# Swaps in a minibinder against an archaeal PqqD family protein

The only tyrosine in this target, a PqqD family protein from a Theionarchaea archaeon, lies on a strand among isoleucines and arginines. A 92-residue minibinder was modelled against this mixture of greasy and charged side chains.

Target sequence: MNLPKVKPEVLIREEPDETYVINMTTGKIFRFNETALKMLEACQEGITENELVERLTDEETDRQVVDEDVRKTLKQFKELGLVDDNG

Starting binder: SEEARQLSRLLRIGRGSDDRRDILLQMIFSRDKLEEMEENGEKLSPEVRRIIERFIEVLEEKMRENGLEDDPEFRRIIRRIKELFEEIVANN

Predicted complex (target, then binder):
Amino acid sequence: MNLPKVKPEVLIREEPDETYVINMTTGKIFRFNETALKMLEACQEGITENELVERLTDEETDRQVVDEDVRKTLKQFKELGLVDDNG
Amino acid sequence: SEEARQLSRLLRIGRGSDDRRDILLQMIFSRDKLEEMEENGEKLSPEVRRIIERFIEVLEEKMRENGLEDDPEFRRIIRRIKELFEEIVANN
Repeated sequence: MNLPKVKPEVLIREEPDETYVINMTTGKIFRFNETALKMLEACQEGITENELVERLTDEETDRQVVDEDVRKTLKQFKELGLVDDNG
Repeated sequence: SEEARQLSRLLRIGRGSDDRRDILLQMIFSRDKLEEMEENGEKLSPEVRRIIERFIEVLEEKMRENGLEDDPEFRRIIRRIKELFEEIVANN
């Protein structure tokens, strides 16, 4: 299943110390860590959810745990208005 | 709250306690983006045009609420944002 798409009003600005994500319609600004940014960038790329889970899974993590975290984070992206609700 | 903890852990959101700093960051990043759009000759859909118009209103409201209307740096940046937006619109 393809990841939801990042909305056109979302501005991503990477700085050396932090990454900032701004929803221009709500006027909210967020500071993303590296993992959250990778997930949002994956939504811009339009890869599949399984491909994202594979990218985030390593020897120290259970794939099922990563899969759940990905689903929770994507739900939060939708609730924060960062991605389209593609169902 | 549990919801706030989830957002902090999964999104790793650093909550800004200084509205002045967050406003300045939003303005600087938006100015830079608009400069890029103007340089590239980007055309605005009606939807994107409305998004930027509303965002400028949001920024001005935040400046008023935080006593920043007369701050020289904020005034200069908001003026530049408006100028860039007008130039982009005229180029459509």

All structures were computed, and every reported effect rests on a model's assessment of the interface rather than on measurement.

At the start, the binder's second helix lay across target Y20, I22 and I29, while its third helix met target M24 and G27. A script chose the swaps, and each design was built on and compared with the best so far, the incumbent. Swaps always refer to binder residues.

## Q6L

Q6, in the binder's first helix, had no consistent contact with the target. With leucine there, predicted affinity decreased sharply. The model could no longer place the binder with confidence, a loss that the starting contacts did not explain.

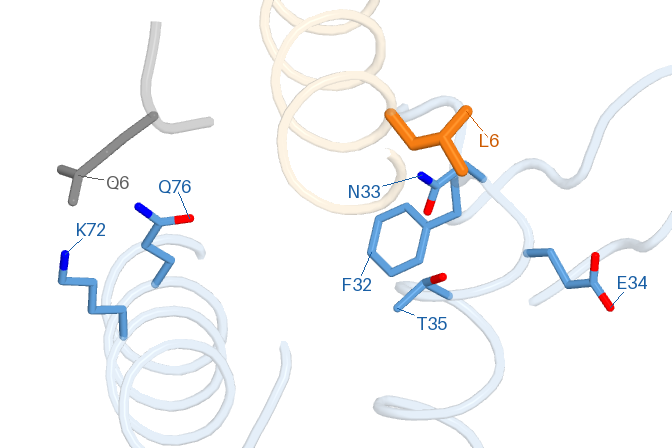
Q6L overlaid on the earlier pose near target N33, T35 and Q76, with the old side chain gray, the new one orange and target residues blue. Dashes in these pictures mark polar contacts in a single prediction; some don't hold up in repeat predictions, and the text doesn't count them.

## R21M

R21, in the second helix, sat close to target R31, which carries the same positive charge. The methionine design underperformed badly in silico and had no reliable pose. Removing an apparent repulsion was evidently not enough, and why the swap cost so much was unclear.

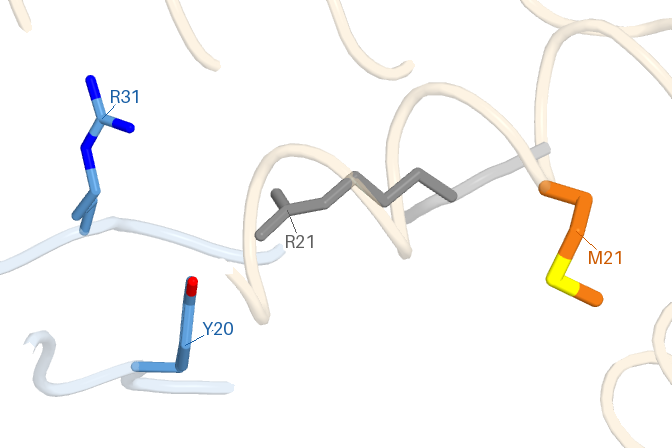
R21M beside target Y20 and R31.

## L7V and Q26D

L7, in the first helix, made no steady target contact. Q26, in the second, rested against target I22 and I29 and hydrogen-bonded to the backbone of target G27. Together the swaps were predicted to be highly damaging, leaving the binding mode uncertain. A short, charged aspartate may suit those isoleucines poorly, but valine, which favors helices less than leucine, could also have contributed.

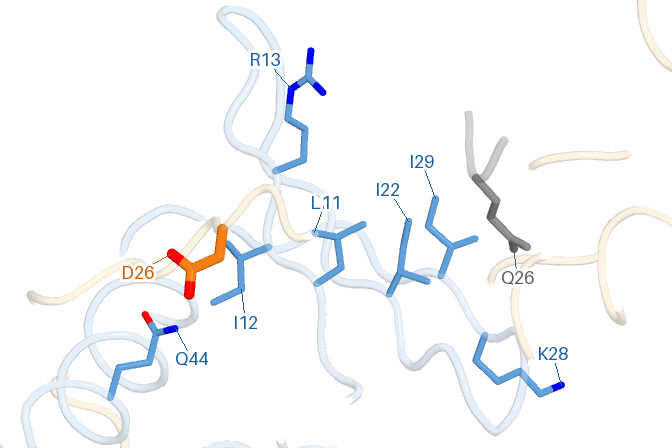
Q26D superimposed on the earlier pose, near target I22, K28 and I29.

## L25E and F29Y

Both positions lay in the second helix, with L25 against target Y20 and F29 against target R13, E15, Y20 and I22. Predicted affinity fell steeply, and no dependable complex emerged. Both swaps brought polar groups to a hydrophobic contact, a plausible cause, though their shares could not be separated.

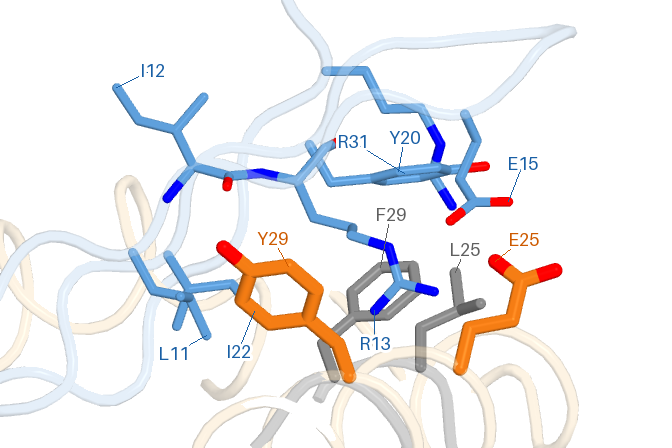
L25E and F29Y laid onto the earlier pose, around target R13, Y20 and I22.

## K62N

From the third helix, K62 donated a hydrogen bond to the backbone of target G27. The asparagine design greatly underperformed the incumbent in silico and could not be positioned confidently. Asparagine is shorter, uncharged and less suited to a helix, and any of these differences might have mattered.

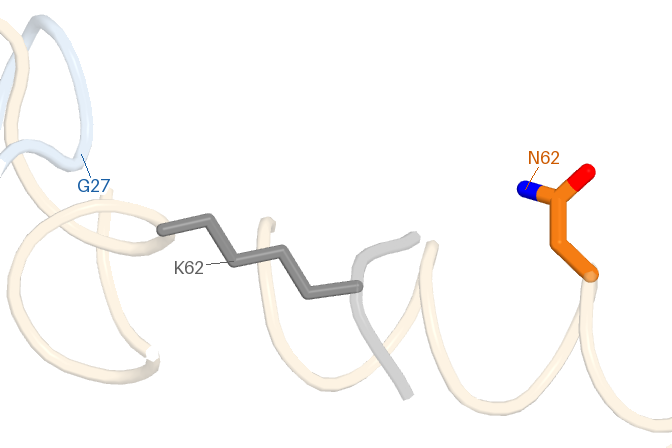
K62N next to target G27.

## S30L

S30, in the second helix, only grazed target L11. Leucine was predicted to be strongly advantageous, and this design became the incumbent.

The new side chain was just as marginal a contact. Elsewhere, binder E47 now met target P8 and binder I52 met target M24, while binder F29 lost touch with target E15. Leucine favors helices more than serine does, so it may have acted indirectly, by steadying the binder.

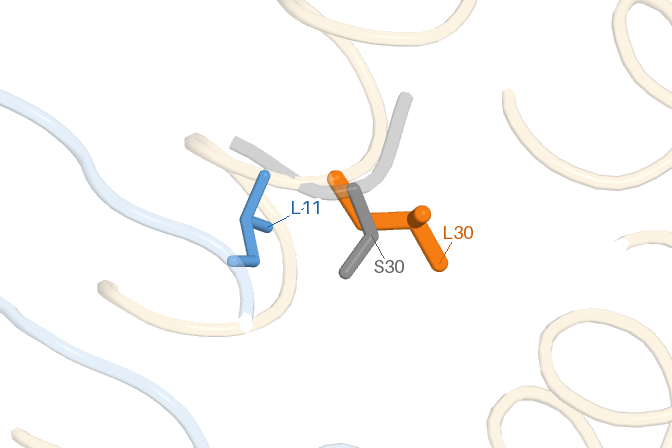
S30L and the nearby target L11.

## I51M

I51, in the third helix, nestled against target P8, E9 and M24. Methionine brought a large decrease in predicted affinity. It reached the same residues, but the contacts from binder E47 to target P8 and binder I52 to target M24 disappeared. Compact, branched isoleucine may seat this helix better than a long, flexible chain.

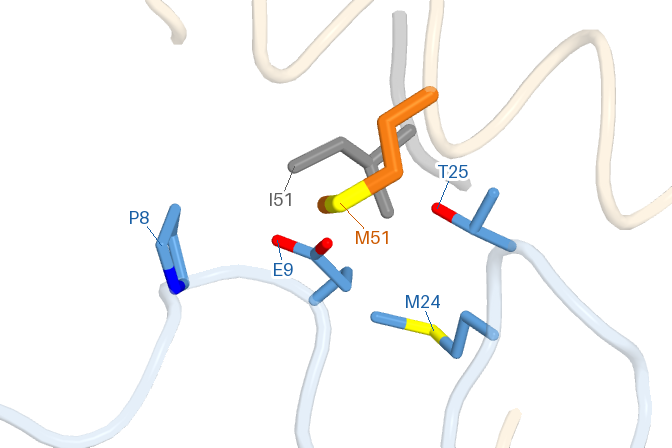
I51M among target P8, E9, M24 and T25.

## F29E and K62S

In the incumbent, F29 covered target R13, Y20 and I22, and K62 leaned on target G27. The pair was predicted to be severely damaging, with no trustworthy pose. Glutamate might have paired with target R13, but it gave up an aromatic face, while serine gave up lysine's reach. Either loss could have been responsible.

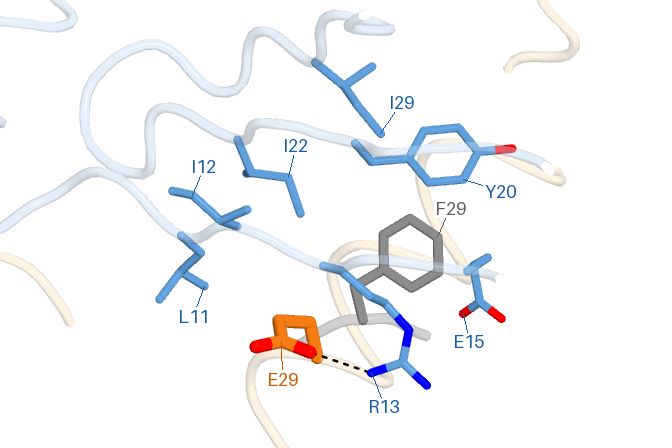
F29E facing target R13, E15, Y20 and I22.

## F29W

Here only F29 changed, at the same patch of target R13, Y20 and I22. Tryptophan underperformed by a wide margin in silico, and the binder's placement became uncertain. Aromatic character alone was therefore insufficient. With the tyrosine and glutamate designs, this suggested a preference for a nonpolar ring of phenylalanine's size, although those two each carried a second swap.

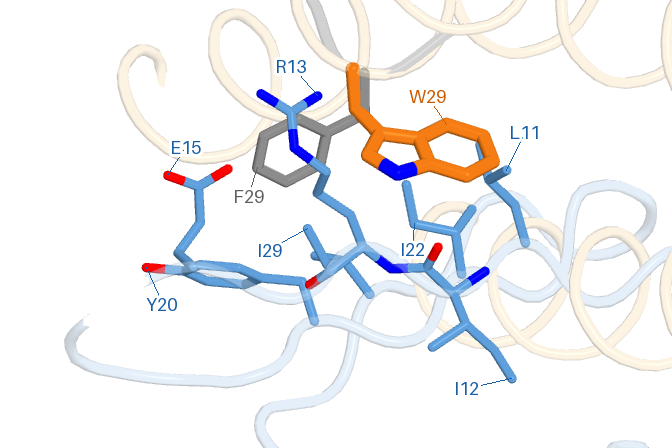
F29W overlaid on the earlier pose, by target R13, Y20 and I22.

## E47V

E47, in the third helix, lay against target P8. Valine was predicted to be tolerated, without an advantage, so the incumbent stayed. It only brushed the proline, while binder F29 picked up target I29. Close contact with target P8 from this position seemed dispensable.

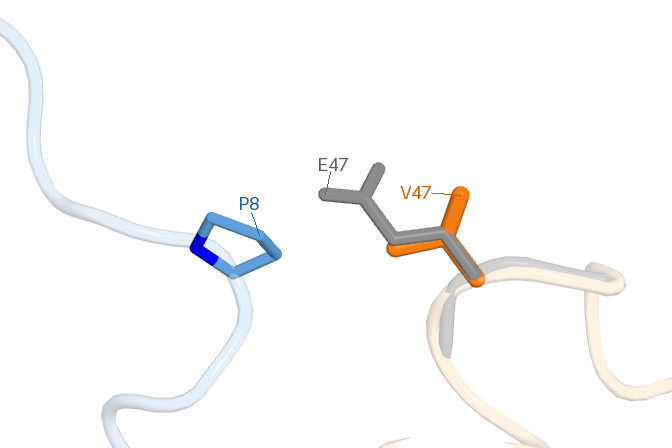
E47V beside target P8.

## L25M and L30T

Within the second helix, L25 touched target Y20 and I29, and L30 skimmed target L11. Predicted affinity decreased. Both new residues kept those contacts, and binder F29 gained target I29, but binder I52 left target M24. Threonine, like the original serine, is a poorer helix former than leucine, which could explain the decline, though methionine's flexibility might equally have contributed.

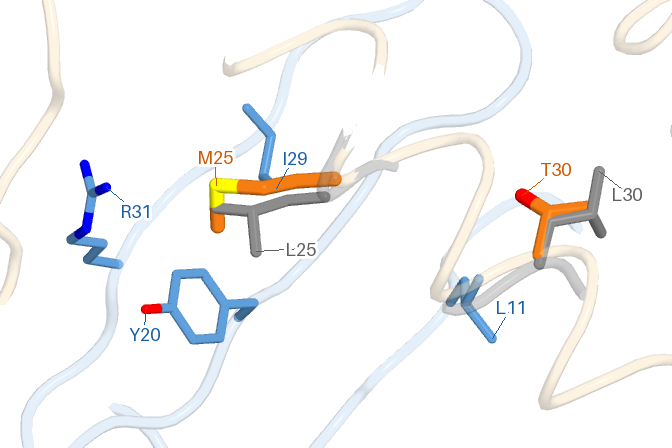
L25M and L30T with target L11, Y20, I29 and R31.

## R15E and V58I

R15, on the binder's strand, had no persistent target partner, and V58, in the third helix, lightly touched target T25 and G27. This design outperformed the incumbent in silico and replaced it.

Binder E15 formed a salt bridge with target K28 and packed against target F30. Binder I58 remained peripheral, now also grazing target M24, and binder E47 lost target P8. Reversing a positive charge near a lysine made chemical sense, but neither swap was tested alone.

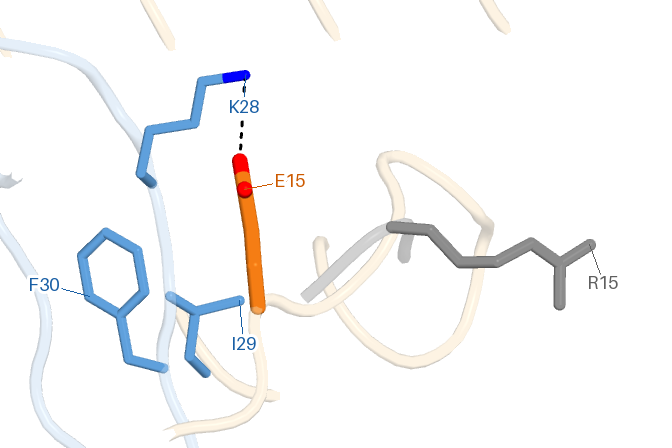
R15E near target K28, I29 and F30, with the old binder laid onto the new pose.

## E3Y

E3, early in the first helix, made only glancing contact with target V65. Tyrosine left predicted affinity essentially unchanged and was not kept. Its ring lay against target T35, L56, V66 and D69, so a visibly broader contact did not necessarily make a better design.

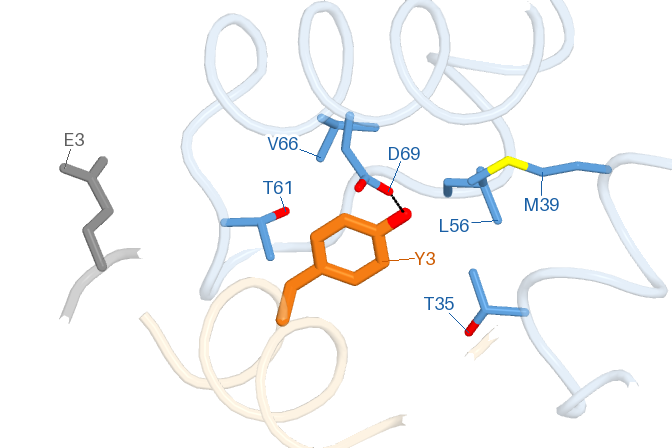
E3Y near target T35, L56, V66 and D69, with the old binder superimposed on the new pose.

## R12E

R12, in the loop before the binder's strand, rested on target N33 and shared a backbone-to-backbone hydrogen bond with it. The charge reversal was neutral in silico, and the incumbent stood. Binder E12 had no steady target contact, and the salt bridge from binder E15 to target K28 vanished. Neither interaction appeared essential, which cautioned against crediting that bridge for the earlier gain.

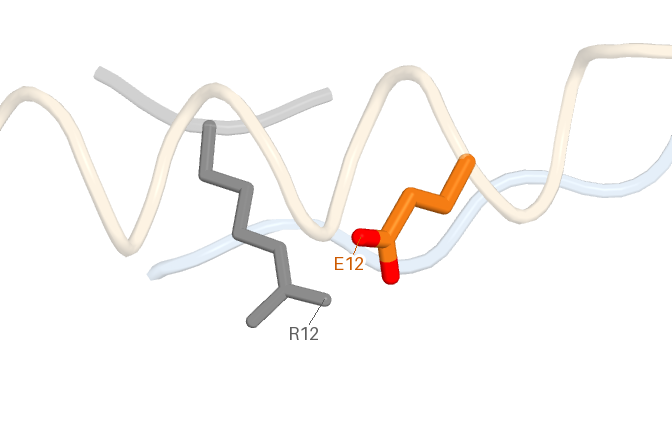
R12E with the old binder laid onto the new pose and no target residue close enough to draw.

## L11G

Binder L11, in the same loop, had first touched target F32 and F77 but now lay against target T35, M39 and T73. With glycine, predicted affinity increased, making this the new incumbent.

The backbone of binder G11 hydrogen-bonded to target D69. In the first helix, Q6 gained a hydrogen bond to the backbone of target E60, and R9 gained a salt bridge with target D58 and a backbone hydrogen bond to target T35. Glycine's small size and conformational freedom probably let the loop and helix settle against the target.

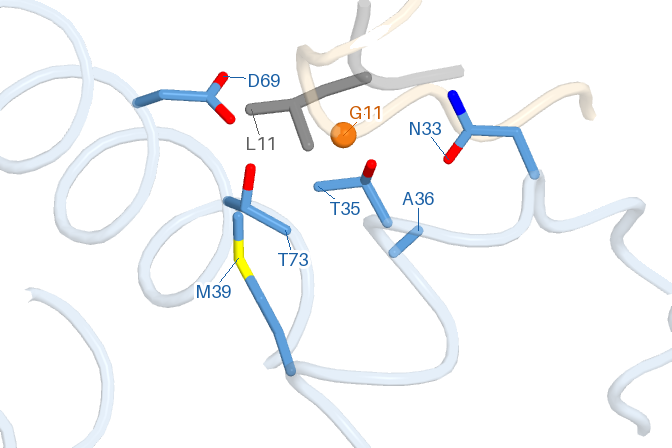
L11G surrounded by target N33, T35, M39, D69 and T73.

## R12Q

Binder R12 now held target N33 through packing and backbone hydrogen bonds. Glutamine performed on a par with the incumbent in silico and was not adopted. It preserved those contacts, while binder L25 gained target I29 and binder R9 lost its bridge to target D58. As with glutamate, the result suggested that arginine's charge mattered little here.

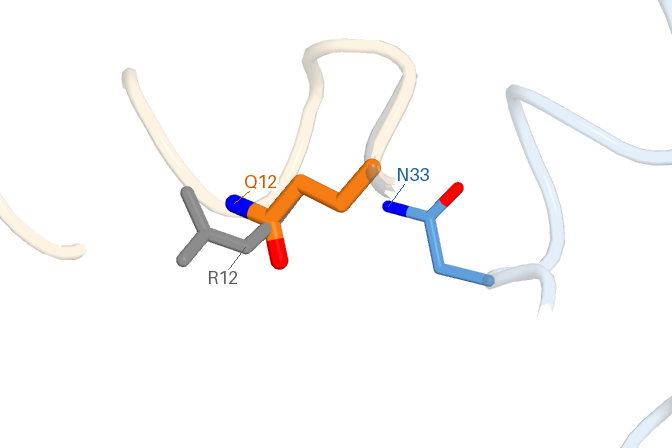
R12Q alongside target N33.

## K33Y and F55Y

K33, in the second helix, lay on target L11, and F55, in the third, covered target I22, M24 and G27. The two tyrosines were predicted to be tolerated but offered no gain, and neither was retained.

Both kept their predecessors' partners, suggesting room for the hydroxyl groups, and binder F29 added target I29. Binder K62 traded its hydrogen bond to target G27 for simple packing, so loss of that bond alone was unlikely to explain K62N.

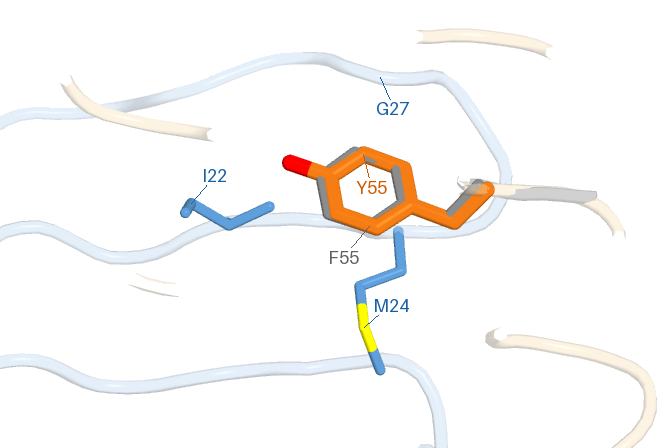
F55Y against target I22, M24 and G27.

## Q6M and G11L

Binder Q6 hydrogen-bonded to the backbone of target E60 and touched target T61, while the backbone of binder G11 bonded to target D69. This design underperformed in silico and was set aside.

Binder M6 had no lasting contact, and the restored leucine lay on target F32. Binder R9 lost its links to target T35, D58 and E60. This fitted the idea that glycine permitted the polar network, though removing glutamine may also have weakened it.

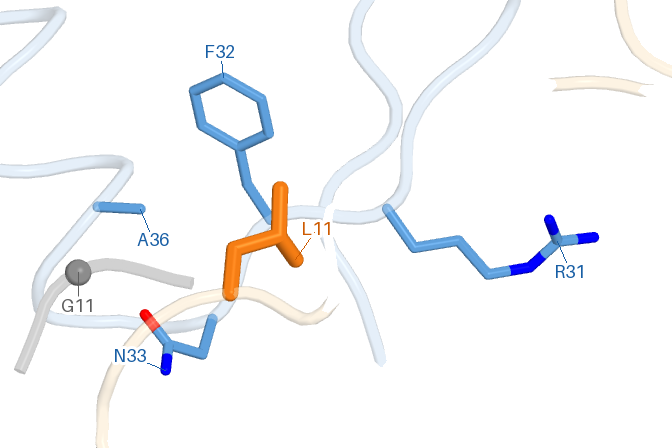
G11L near target R31, F32, N33 and A36, with the old binder overlaid on the new pose.

## F55M

F55 again began against target I22, M24 and G27. Methionine made no appreciable difference to predicted affinity, leaving the incumbent in place. It retained only target M24, while binder I58 moved against target G27 and binder I52 lost target M24. A ring seemed optional here, perhaps because a neighbor could cover part of the vacated surface.

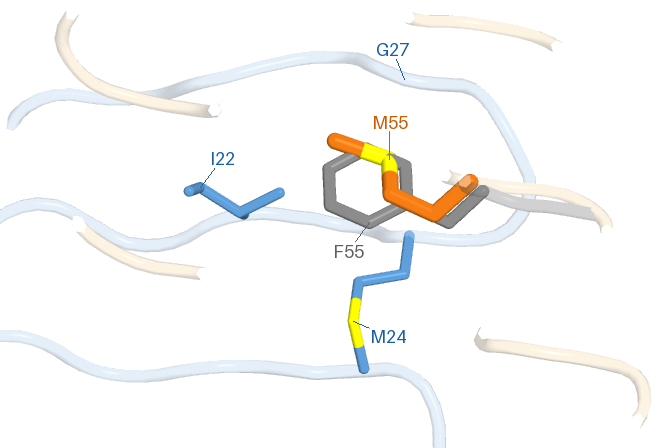
F55M with target I22, M24 and G27.

## The final design

The best design was the one produced by L11G, which also carried S30L, R15E and V58I. It far outperformed the starting binder in silico, and its interface was predicted with confidence.

Final binder: SEEARQLSRLGRIGEGSDDRRDILLQMIFLRDKLEEMEENGEKLSPEVRRIIERFIEILEEKMRENGLEDDPEFRRIIRRIKELFEEIVANN

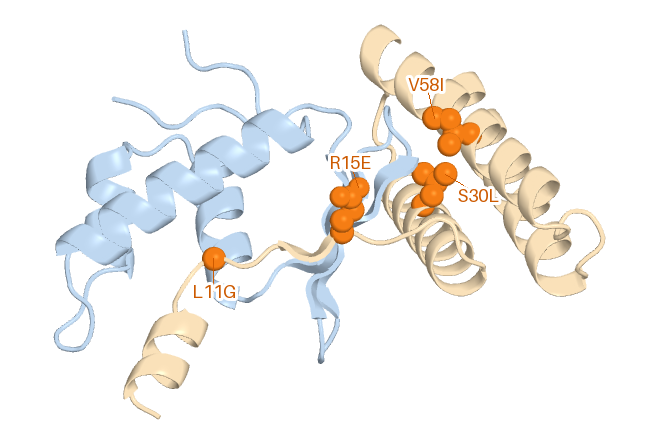
The whole final complex, with the target pale blue, the binder pale orange and side chains that differ from the start as orange spheres.

## What this target wants

The predictions favored closely fitted nonpolar side chains: phenylalanine at binder position 29 over target R13, Y20 and I22, and isoleucine at 51 against target P8, E9 and M24. Leucine was favored at 30, probably for helix support. Binder L25, Q26 and the E15/I58 pair also belonged to the preferred design, although none was assessed in isolation.

Glycine was favored at binder position 11, apparently allowing binder Q6 and R9 to engage the target loop around D58 and E60. In the final model, binder G14 and G16 made backbone hydrogen bonds with target R31 and I29, and binder I13 lay against target F30, F32, F77 and L80. Binder D22 and D32 paired with target R31 and R13, respectively. Those positions were never varied, so their importance remained untested.

Binder positions 3, 12, 33, 47 and 55 accepted the alternatives tried. The predictions argued against enlarging binder F29, exchanging I51 for methionine, shortening K62, or replacing Q6 or R21 with a hydrophobic residue. They also gave reason to be wary of acidic side chains over target Y20, I22 and I29.